Minibinder mutations against a Streptomyces GNAT family N-acetyltransferase

The binder covers a mixed surface of helices, strands and loops on its target, a GNAT family N-acetyltransferase from Streptomyces. This surface includes a helix face rich in alanine and threonine, several strands bearing arginine and lysine, and the loops beside them. The binder is a helical protein of 64 residues.

Target sequence: MLRDLVPGDDLAVQRIYSGASVTFTRGRPMTIAEATAYVTTARTQARVSPRARWCFGVAAGEDLVGVIKFRDRGAGHATLGYILREDSWGRGYCTAAVRQVITYAFTATHVDRLSAKHHPDNPASGRVLAKAGFTRTTDLQGQVDGAPVTYPVYEIHRTRAGATISAGVVRD

Starting binder: GRERLVRLLRALIAENPDYYFRAYNDYRFEGGLEPVSFEEFKRQVRENPEVAYDIQDFLQEFGV

Computed backbone of the complex, before any changes:
């Protein structure tokens, strides 16, 4: 399910960031050069001490269908994000990946609070977060190319989250 | 390693500087910071390798 990215993953990453899924990012479809840099960044950041950035591939067999990552923001807080290739939506991969990251972050790192935001026009992402045990808390005022966007924000805390991590599978 | 990655990221920014400049000011907005001029953006990219990492991370951070 989750694995480290390897140098040969750049084409798969480009595919993930080229379809309808990229609509809800702040970017545009990735070039191959950008995908290569993405994989190189993930691998380089995994070796930084103290580690502050984690980026995993979401694998379905040999097919790399998505990425999920979290970044330490200090004071026990990390932010989480993920993206799956459009043709892999609706198969429970998102919820399973989020649950695995919650377990990893809360057991193998000093992180005790994860927050995640989603584009307001992508409520399915909010449903995935809720099924994985996140609770909606606040809004974040952001911009995409100068245009205002209000992002729903969800959070999960280590002290309470462990009791609910095994909740059922959620479809995209 | 790190120096090679920084060169790659800076090269990507140099190929489409307006795109990355606008993204950087969106990133600053979320952090409660004032926007920077294009010249100041270029200076910060040159002088602080974390800027290039932060822009990359910001552009591609989201749930589906």
């Amino acid at each position: 399910m989750l694995r480290d990215l390897v140098p040969g993953d750049d084409l798969a990453v480009q595919r993930i960031y080229s379809g309808a899924s990229v609509t809800f990012t702040r970017g545009r479809p990735m070039t191959i050069a950008e995908a290569t840099a993405y994989v190189t960044t993930a691998r380089t950041q995994a070796r930084v001490s103290p580690r502050a950035r984690w980026c995993f591939g979401v694998a379905a067999g040999e097919d790399l269908v998505g990425v999920i990552k979290f970044r330490d923001r200090g004071a026990g807080h990390a932010t989480l994000g993920y993206i799956l290739r459009e043709d892999s939506w609706g198969r429970g991969y998102c919820t399973a990946a989020v649950r695995q990251v919650i377990t990893y972050a809360f057991t193998a790192t000093h992180v005790d609070r994860l927050s995640a935001k989603h584009h307001p026009d992508n409520p399915a992402s909010g449903r995935v977060l809720a099924k994985a045990g996140f609770t909606r808390t606040t809004d974040l005022q952001g911009q995409v190319d100068g245009a205002p966007v209000t992002y729903p924000v969800y959070e999960i805390h280590r002290t309470r989250a462990g009791a609910t991590i095994s909740a059922g599978v959620v479809r995209d | 390693g790190r120096e090679r990655l920084v060169r790659l990221l800076r090269a990507l920014i140099a190929e489409n500087p307006d795109y990355y400049f606008r993204a950087y000011n969106d990133y600053r907005f979320e952090g409660g910071l004032e926007p920077v001029s294009f010249e100041e953006f270029k200076r910060q990219v040159r002088e602080n390798p974390e800027v290039a990492y932060d822009i990359q991370d910001f552009l591609q951070e989201f749930g589906v």

All structures and effects described here come from computation, and none has been measured in an experiment. Each design is compared with the reference, the best binder so far, beginning with the starting sequence. Mutations are always in the binder, and target residues are marked as such.

1. Q: What do Glu50Asp and Val64Ser do together?

A: The design ranks about level with the reference, which stays. The shorter Asp50 loses the salt bridge to target Arg53. Ser64 still rests against target Tyr82, but gives up valine's packing with target Ile83 and Trp89 and its backbone hydrogen bond to target Ser125. These contacts appear dispensable here.

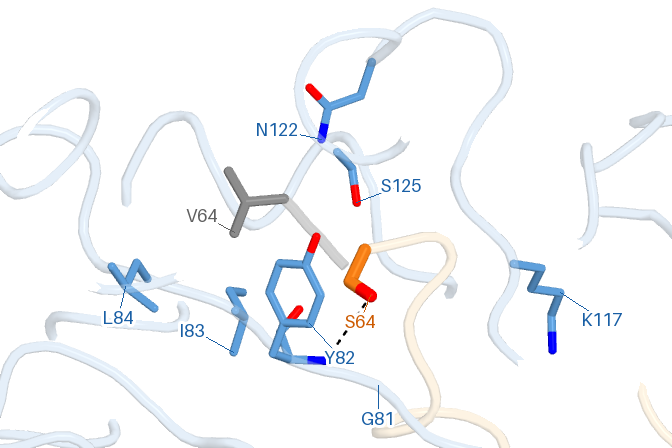
Val64Ser near target Tyr82, Ile83 and Ser125, with the old side chain gray, the new one orange and target residues blue. Each close-up shows one of several predicted models, with close polar atoms joined by dashes; the text goes by what most predictions agree on, which may be fewer bonds.

2. Q: How does the charge reversal Arg2Glu fare?

A: It makes no appreciable difference and is not kept. In the first helix, Arg2 only grazes target Thr44, and Glu2 only grazes target Thr44 and Gln45, so neither charge has a firm partner.

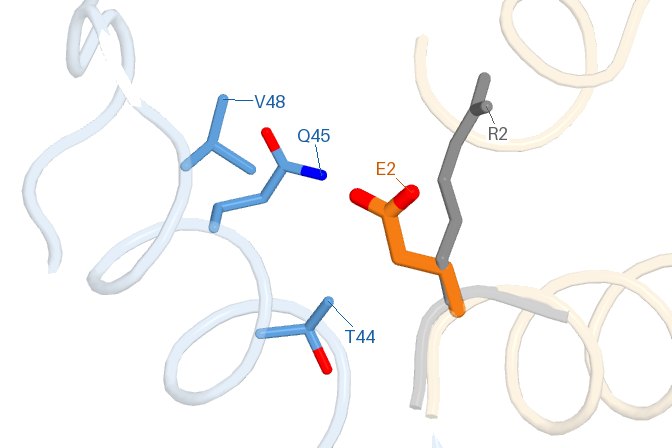
Arg2Glu beside target Thr44, Gln45 and Val48.

3. Q: What follows from Val64His at the binder's tip?

A: The ranking is essentially unchanged, so valine stays. Histidine leaves valine's site around target Tyr82 and lies against target Phe24 and Asn122, which suggests that the tail can settle in more than one place.

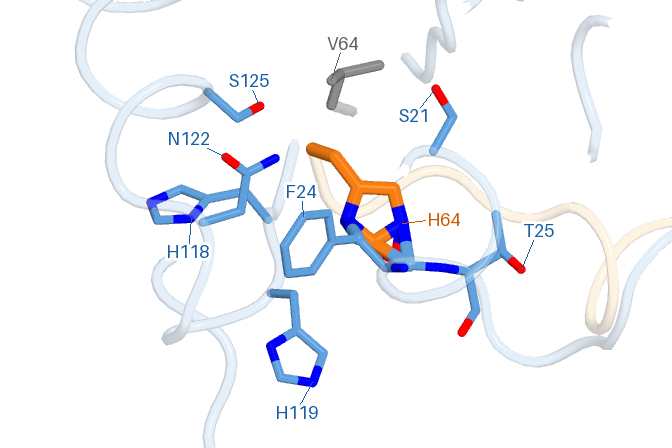
Val64His with target Phe24, Asn122 and Ser125.

4. Q: What is the effect of Gln60Val in the fourth helix?

A: This mutation is expected to help, and the design becomes the reference. Valine keeps the backbone hydrogen bond to target Tyr17 and the packing with target Tyr17 and Tyr38, but no longer reaches target Met30. A compact nonpolar group may suit these aromatic rings, though no new contact explains the gain.

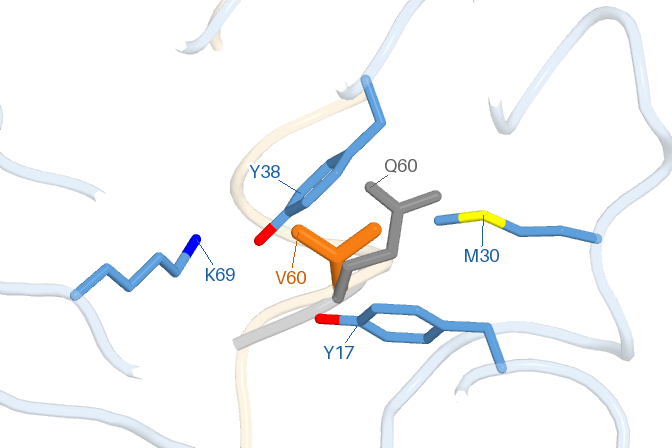
Gln60Val among target Tyr17, Met30, Tyr38 and Lys69.

5. Q: Where do Leu5Ala, Glu30Lys and Phe58Tyr leave the design?

A: It ranks about the same, and none is carried forward. Ala5 holds on to target Thr40 and Thr44 but loses target Thr41. Lys30 trades a salt bridge with target Arg26 for packing against target Leu140, while Tyr58 stays against that arginine without the former backbone hydrogen bond. New contacts from binder Arg2, Arg4 and Leu8 may offset the losses.

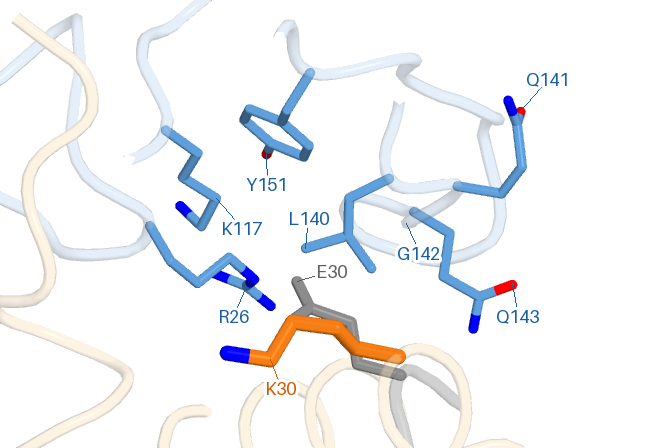
Glu30Lys near target Arg26, Leu140 and Gly142.

6. Q: What happens with Glu30Thr and Gly63Trp?

A: The pair is expected to hurt, and the reference stands. Thr30 meets target Leu140 and loses the salt bridge to target Arg26. Trp63 leans on target Lys117 but lacks glycine's backbone hydrogen bonds to target Lys117 and Ser125. Design 5 loses the same bridge without falling, so the bulky tryptophan is the likelier cause, although it is not tested alone.

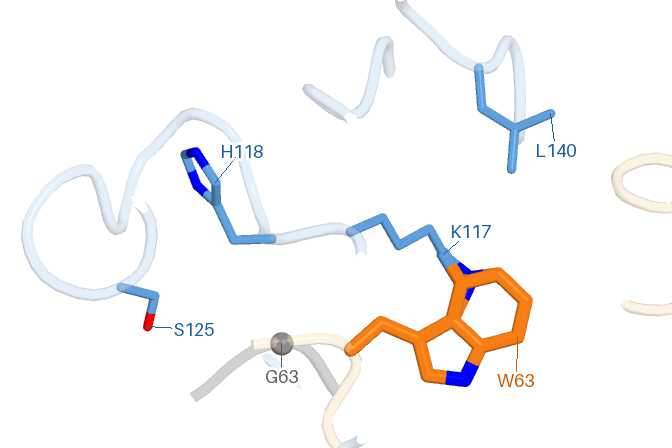
Gly63Trp beside target Lys117, His118 and Ser125.

7. Q: How do Leu59Lys and Val64Lys compare with the reference?

A: The design ranks lower and is set aside. Leu59 makes backbone hydrogen bonds with target Arg26 and Gly27. Lys59 loses them and, although it pairs with target Glu34, brings its positive charge close to target Arg28. Lys64 keeps a backbone bond to target Tyr82 but loses the one to target Asn122. Charge repulsion and lost hydrogen bonds, including those of binder Gln56, may outweigh the new salt bridges.

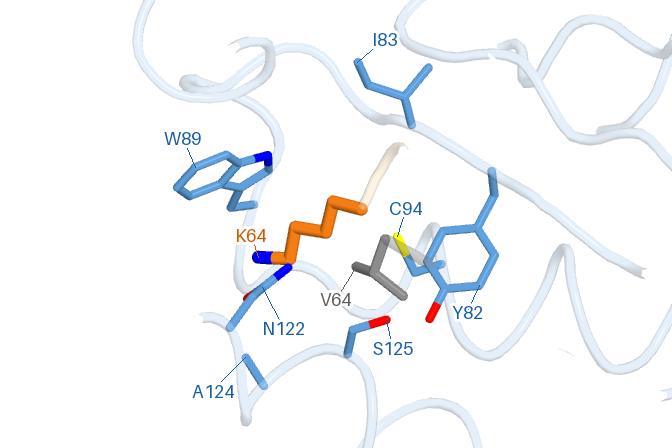
Val64Lys with target Tyr82, Trp89 and Asn122.

8. Q: What comes of combining Arg4Glu, Leu5Val, Leu12Val and Asn16Asp?

A: The combination ranks higher, and all four enter the reference. The valines preserve the leucines' packing, Val5 on target Thr40, Thr41 and Thr44, and Val12 on target Ala33 and Glu34. Glu4 merely brushes target Thr40. Asp16 forms a salt bridge with target Arg28, which asparagine hardly reaches. That charge pair is a plausible contributor, but its share cannot be separated from the others.

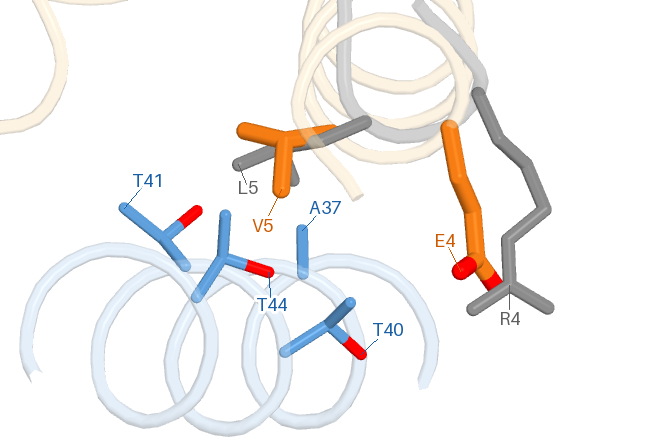
Leu5Val and Arg4Glu facing target Ala37, Thr40, Thr41 and Thr44.

9. Q: What do Val45Leu and Gly63Val change?

A: The ranking holds steady, and neither is adopted. Position 45 has no lasting target contact with either side chain. Val63 adds packing with target Gly81, Tyr82 and His118 and backbone bonds to target Lys117 and Ser125, where glycine in the current reference makes little contact. The contacts do not explain why this brings no gain.

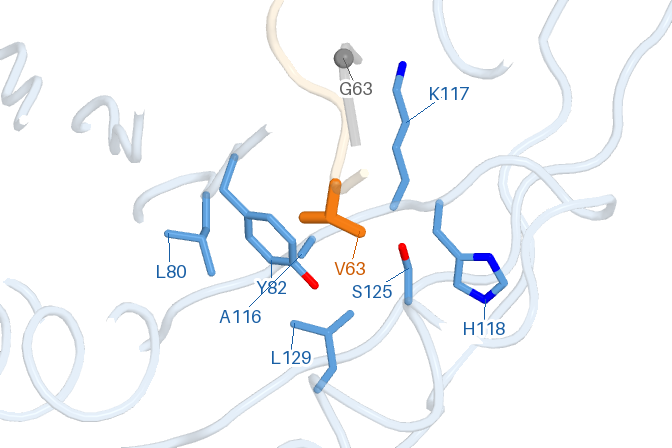
Gly63Val near target Tyr82, Lys117 and His118, with the old binder laid onto the new pose.

10. Q: How does a design with Val12Ala and Asp26Glu rank?

A: It ranks lower, so both are dropped. Ala12 loses valine's packing on target Ala33 and Glu34. The longer Glu26 keeps a salt bridge to target Arg26 but loses hydrogen bonds to target Gln143 and the backbone of target Gly146. Either change could be responsible.

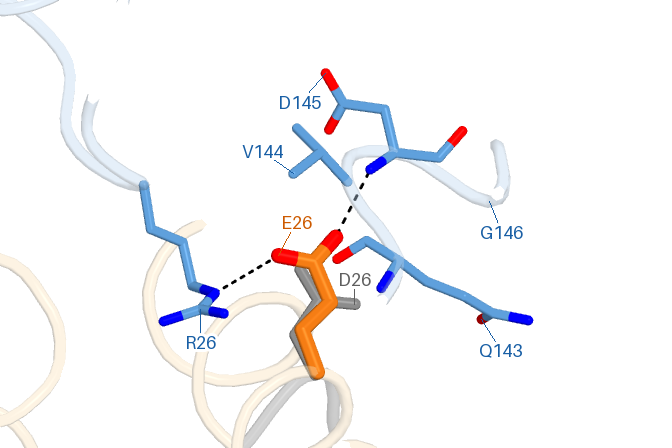
Asp26Glu beside target Arg26, Gln143, Asp145 and Gly146.

11. Q: What is the result of Val60Gln with Phe62Arg?

A: Together they are expected to help, giving a new reference. Gln60 keeps valine's contact with target Tyr38 and Lys69 but not with target Tyr17. Where Phe62 lies against target Lys117, Arg62 reaches target Val144 and Tyr151, and binder Tyr19 gains a hydrogen bond to the backbone of target Arg26. Since valine outranks glutamine in design 4, Arg62 is the likelier source of the gain, though the background has changed.

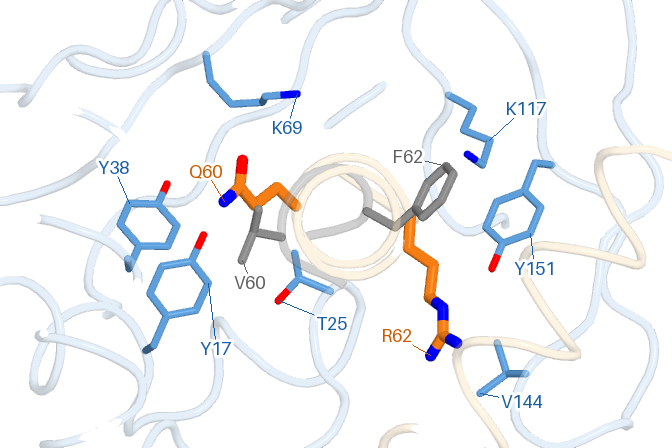
Phe62Arg and Val60Gln with target Tyr38, Lys69, Val144 and Tyr151.

12. Q: How do Arg2Glu, Val12Asn and Glu50Asp fare as a set?

A: This design ranks higher, and all three are carried forward. Asn12 retains the packing on target Ala33 and Glu34 and adds a hydrogen bond to that alanine's backbone. Glu2 now meets target Val48, while Asp50 loses the bridge to target Arg53. The mutations at positions 2 and 50 appear earlier in neutral designs, which points tentatively to Asn12.

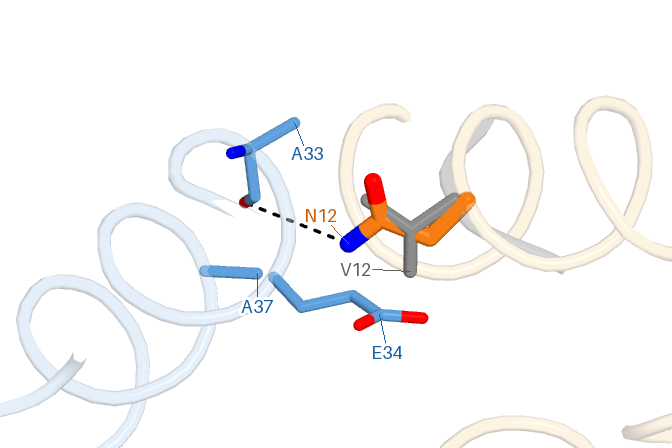
Val12Asn against target Ala33, Glu34 and Ala37.

13. Q: What do Asp57Pro and Glu61Asp do in the fourth helix?

A: They are expected to hurt and are not kept. Pro57 gives up salt bridges to target Arg53 and Arg71, and proline may also strain the helix. The shorter Asp61 still pairs with target Lys69 but loses glutamate's links to target Arg71, Thr79 and Lys117. This basic patch seems to favor acids that can reach it.

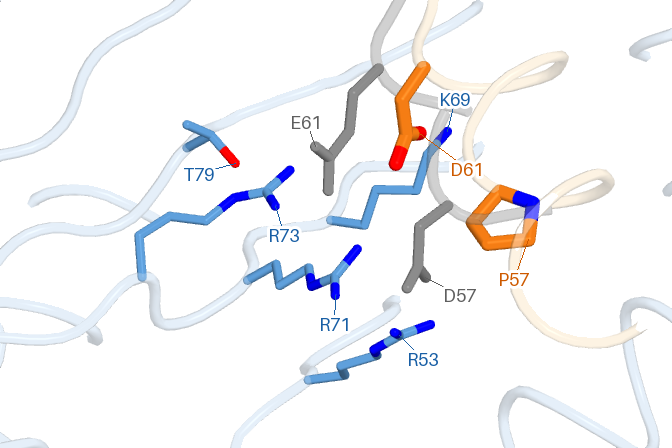
Glu61Asp and Asp57Pro near target Arg53, Lys69, Arg71 and Thr79.

14. Q: What is the effect of Asn12Ala alone?

A: The design ranks lower, and asparagine stays. Alanine loses both the hydrogen bond and the packing at target Ala33, and scarcely reaches target Glu34. As in design 10, a methyl group appears too small for this site.

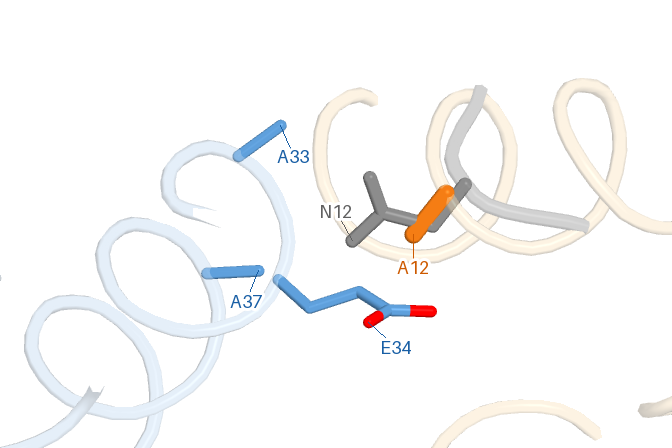
Asn12Ala opposite target Ala33, Glu34 and Ala37.

15. Q: Where do Gly1Gln, Leu59Asn, Arg62Met and Gly63Arg place the design?

A: It ranks far lower, leaving the reference in place. Asn59 loses leucine's packing on target Arg26. Met62 gives up arginine's hydrogen bond to the backbone of target Thr25 and its packing with target Val144 and Tyr151. Arg63 gains contact with target Phe24 and Thr25 but sits near the like charge of target Lys117. The losses and repulsion probably outweigh the additions, including a hydrogen bond from Gln1 to target Thr44, but no single mutation can be blamed.

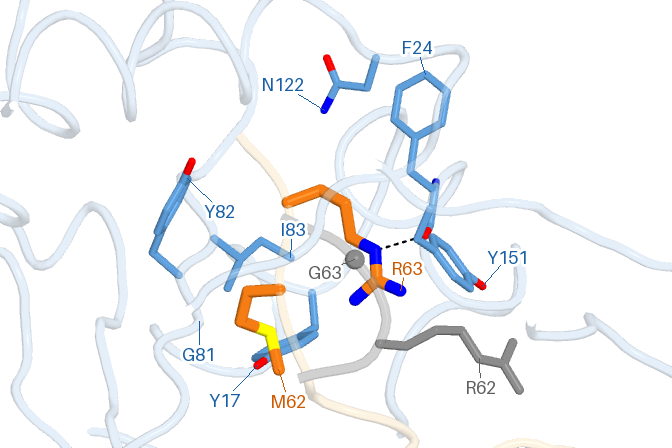
Arg62Met and Gly63Arg near target Phe24, Tyr82 and Tyr151, with the old binder laid onto the new pose.

16. Q: What follows from Tyr19Leu and Phe29Tyr in the second helix?

A: These mutations are expected to hurt, and neither is retained. Leu19 still touches target Arg28 but loses tyrosine's packing on target Arg26 and the hydrogen bond to its backbone. Tyr29 covers target Gly142 and Gln143 as phenylalanine does, so position 19 is the more probable cause.

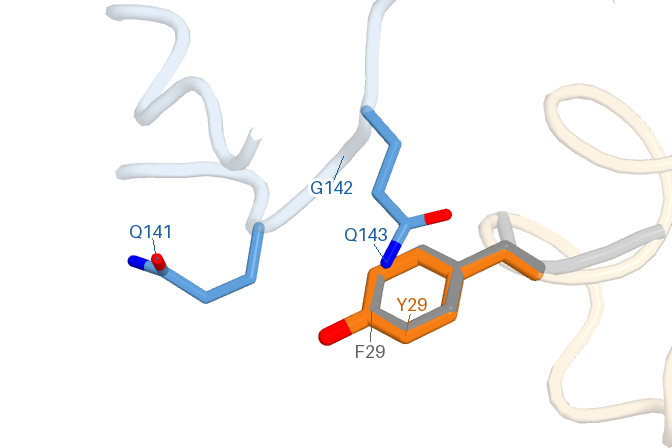
Phe29Tyr over target Gln141, Gly142 and Gln143.

17. Q: What happens with Tyr19Asp, Gln56Tyr and Gly63Asn?

A: The design falls far below the reference and is set aside. Asp19 forms a salt bridge with target Arg28 but lets go of target Arg26. Tyr56 adds packing on target Tyr38 while losing the hydrogen bond to target Thr41. Asn63 fits more closely than glycine around target Phe24 and Lys117, and elsewhere binder Glu61 loses its bridge to target Lys69. The new contacts seem poor replacements for the old, though the effects cannot be separated.

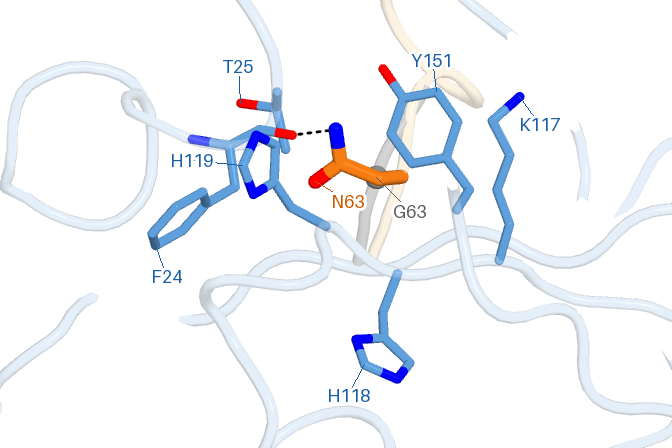
Gly63Asn among target Phe24, Lys117, His118 and Tyr151.

The best binder overall is design 12, which ranks far higher than the start and has a confidently predicted interface. It carries Arg2Glu, Arg4Glu, Leu5Val, Leu12Asn, Asn16Asp, Glu50Asp and Phe62Arg.

Final binder: GEEEVVRLLRANIAEDPDYYFRAYNDYRFEGGLEPVSFEEFKRQVRENPDVAYDIQDFLQERGV

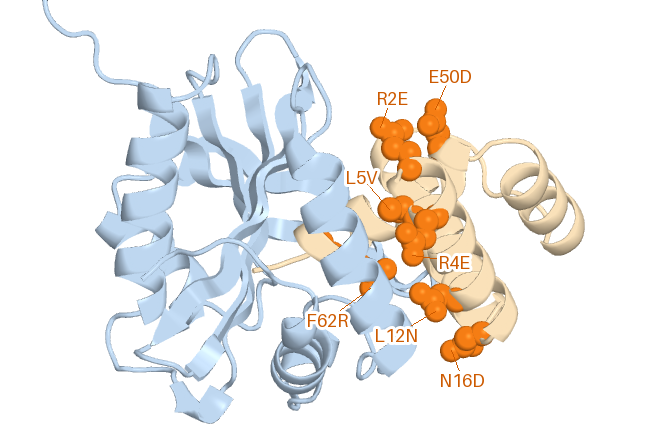
The whole final complex, with the target pale blue, the binder pale orange and side chains that differ from the start as orange spheres.

Along the target's threonine-rich helix, the predictions favor nonpolar side chains at binder positions 5 and 8 and hydrogen-bonding amides at 12 and 56. The evidence is most direct at 12, where asparagine outranks alanine. Basic target residues are best met by acids: binder Asp16 at target Arg28, and binder Asp57 and Glu61 at target Arg53, Lys69 and Arg71. Binder Tyr19 and Leu59 cover target Arg26, while binder Asp26, Phe29 and Arg62 hold the target region from Gly142 to Tyr151. Position 60 accepts valine or glutamine, with valine ahead when compared alone.

Binder positions 2, 45, 50 and 64 tolerate some variation. The predictions disfavor alanine at 12 and, on the less direct evidence of combined mutations, loss of Tyr19, a longer acid at 26, proline at 57, polar residues at 59 and a shorter acid at 61. At 63 they accept glycine or valine, whereas designs with a bulky or polar side chain there rank lower.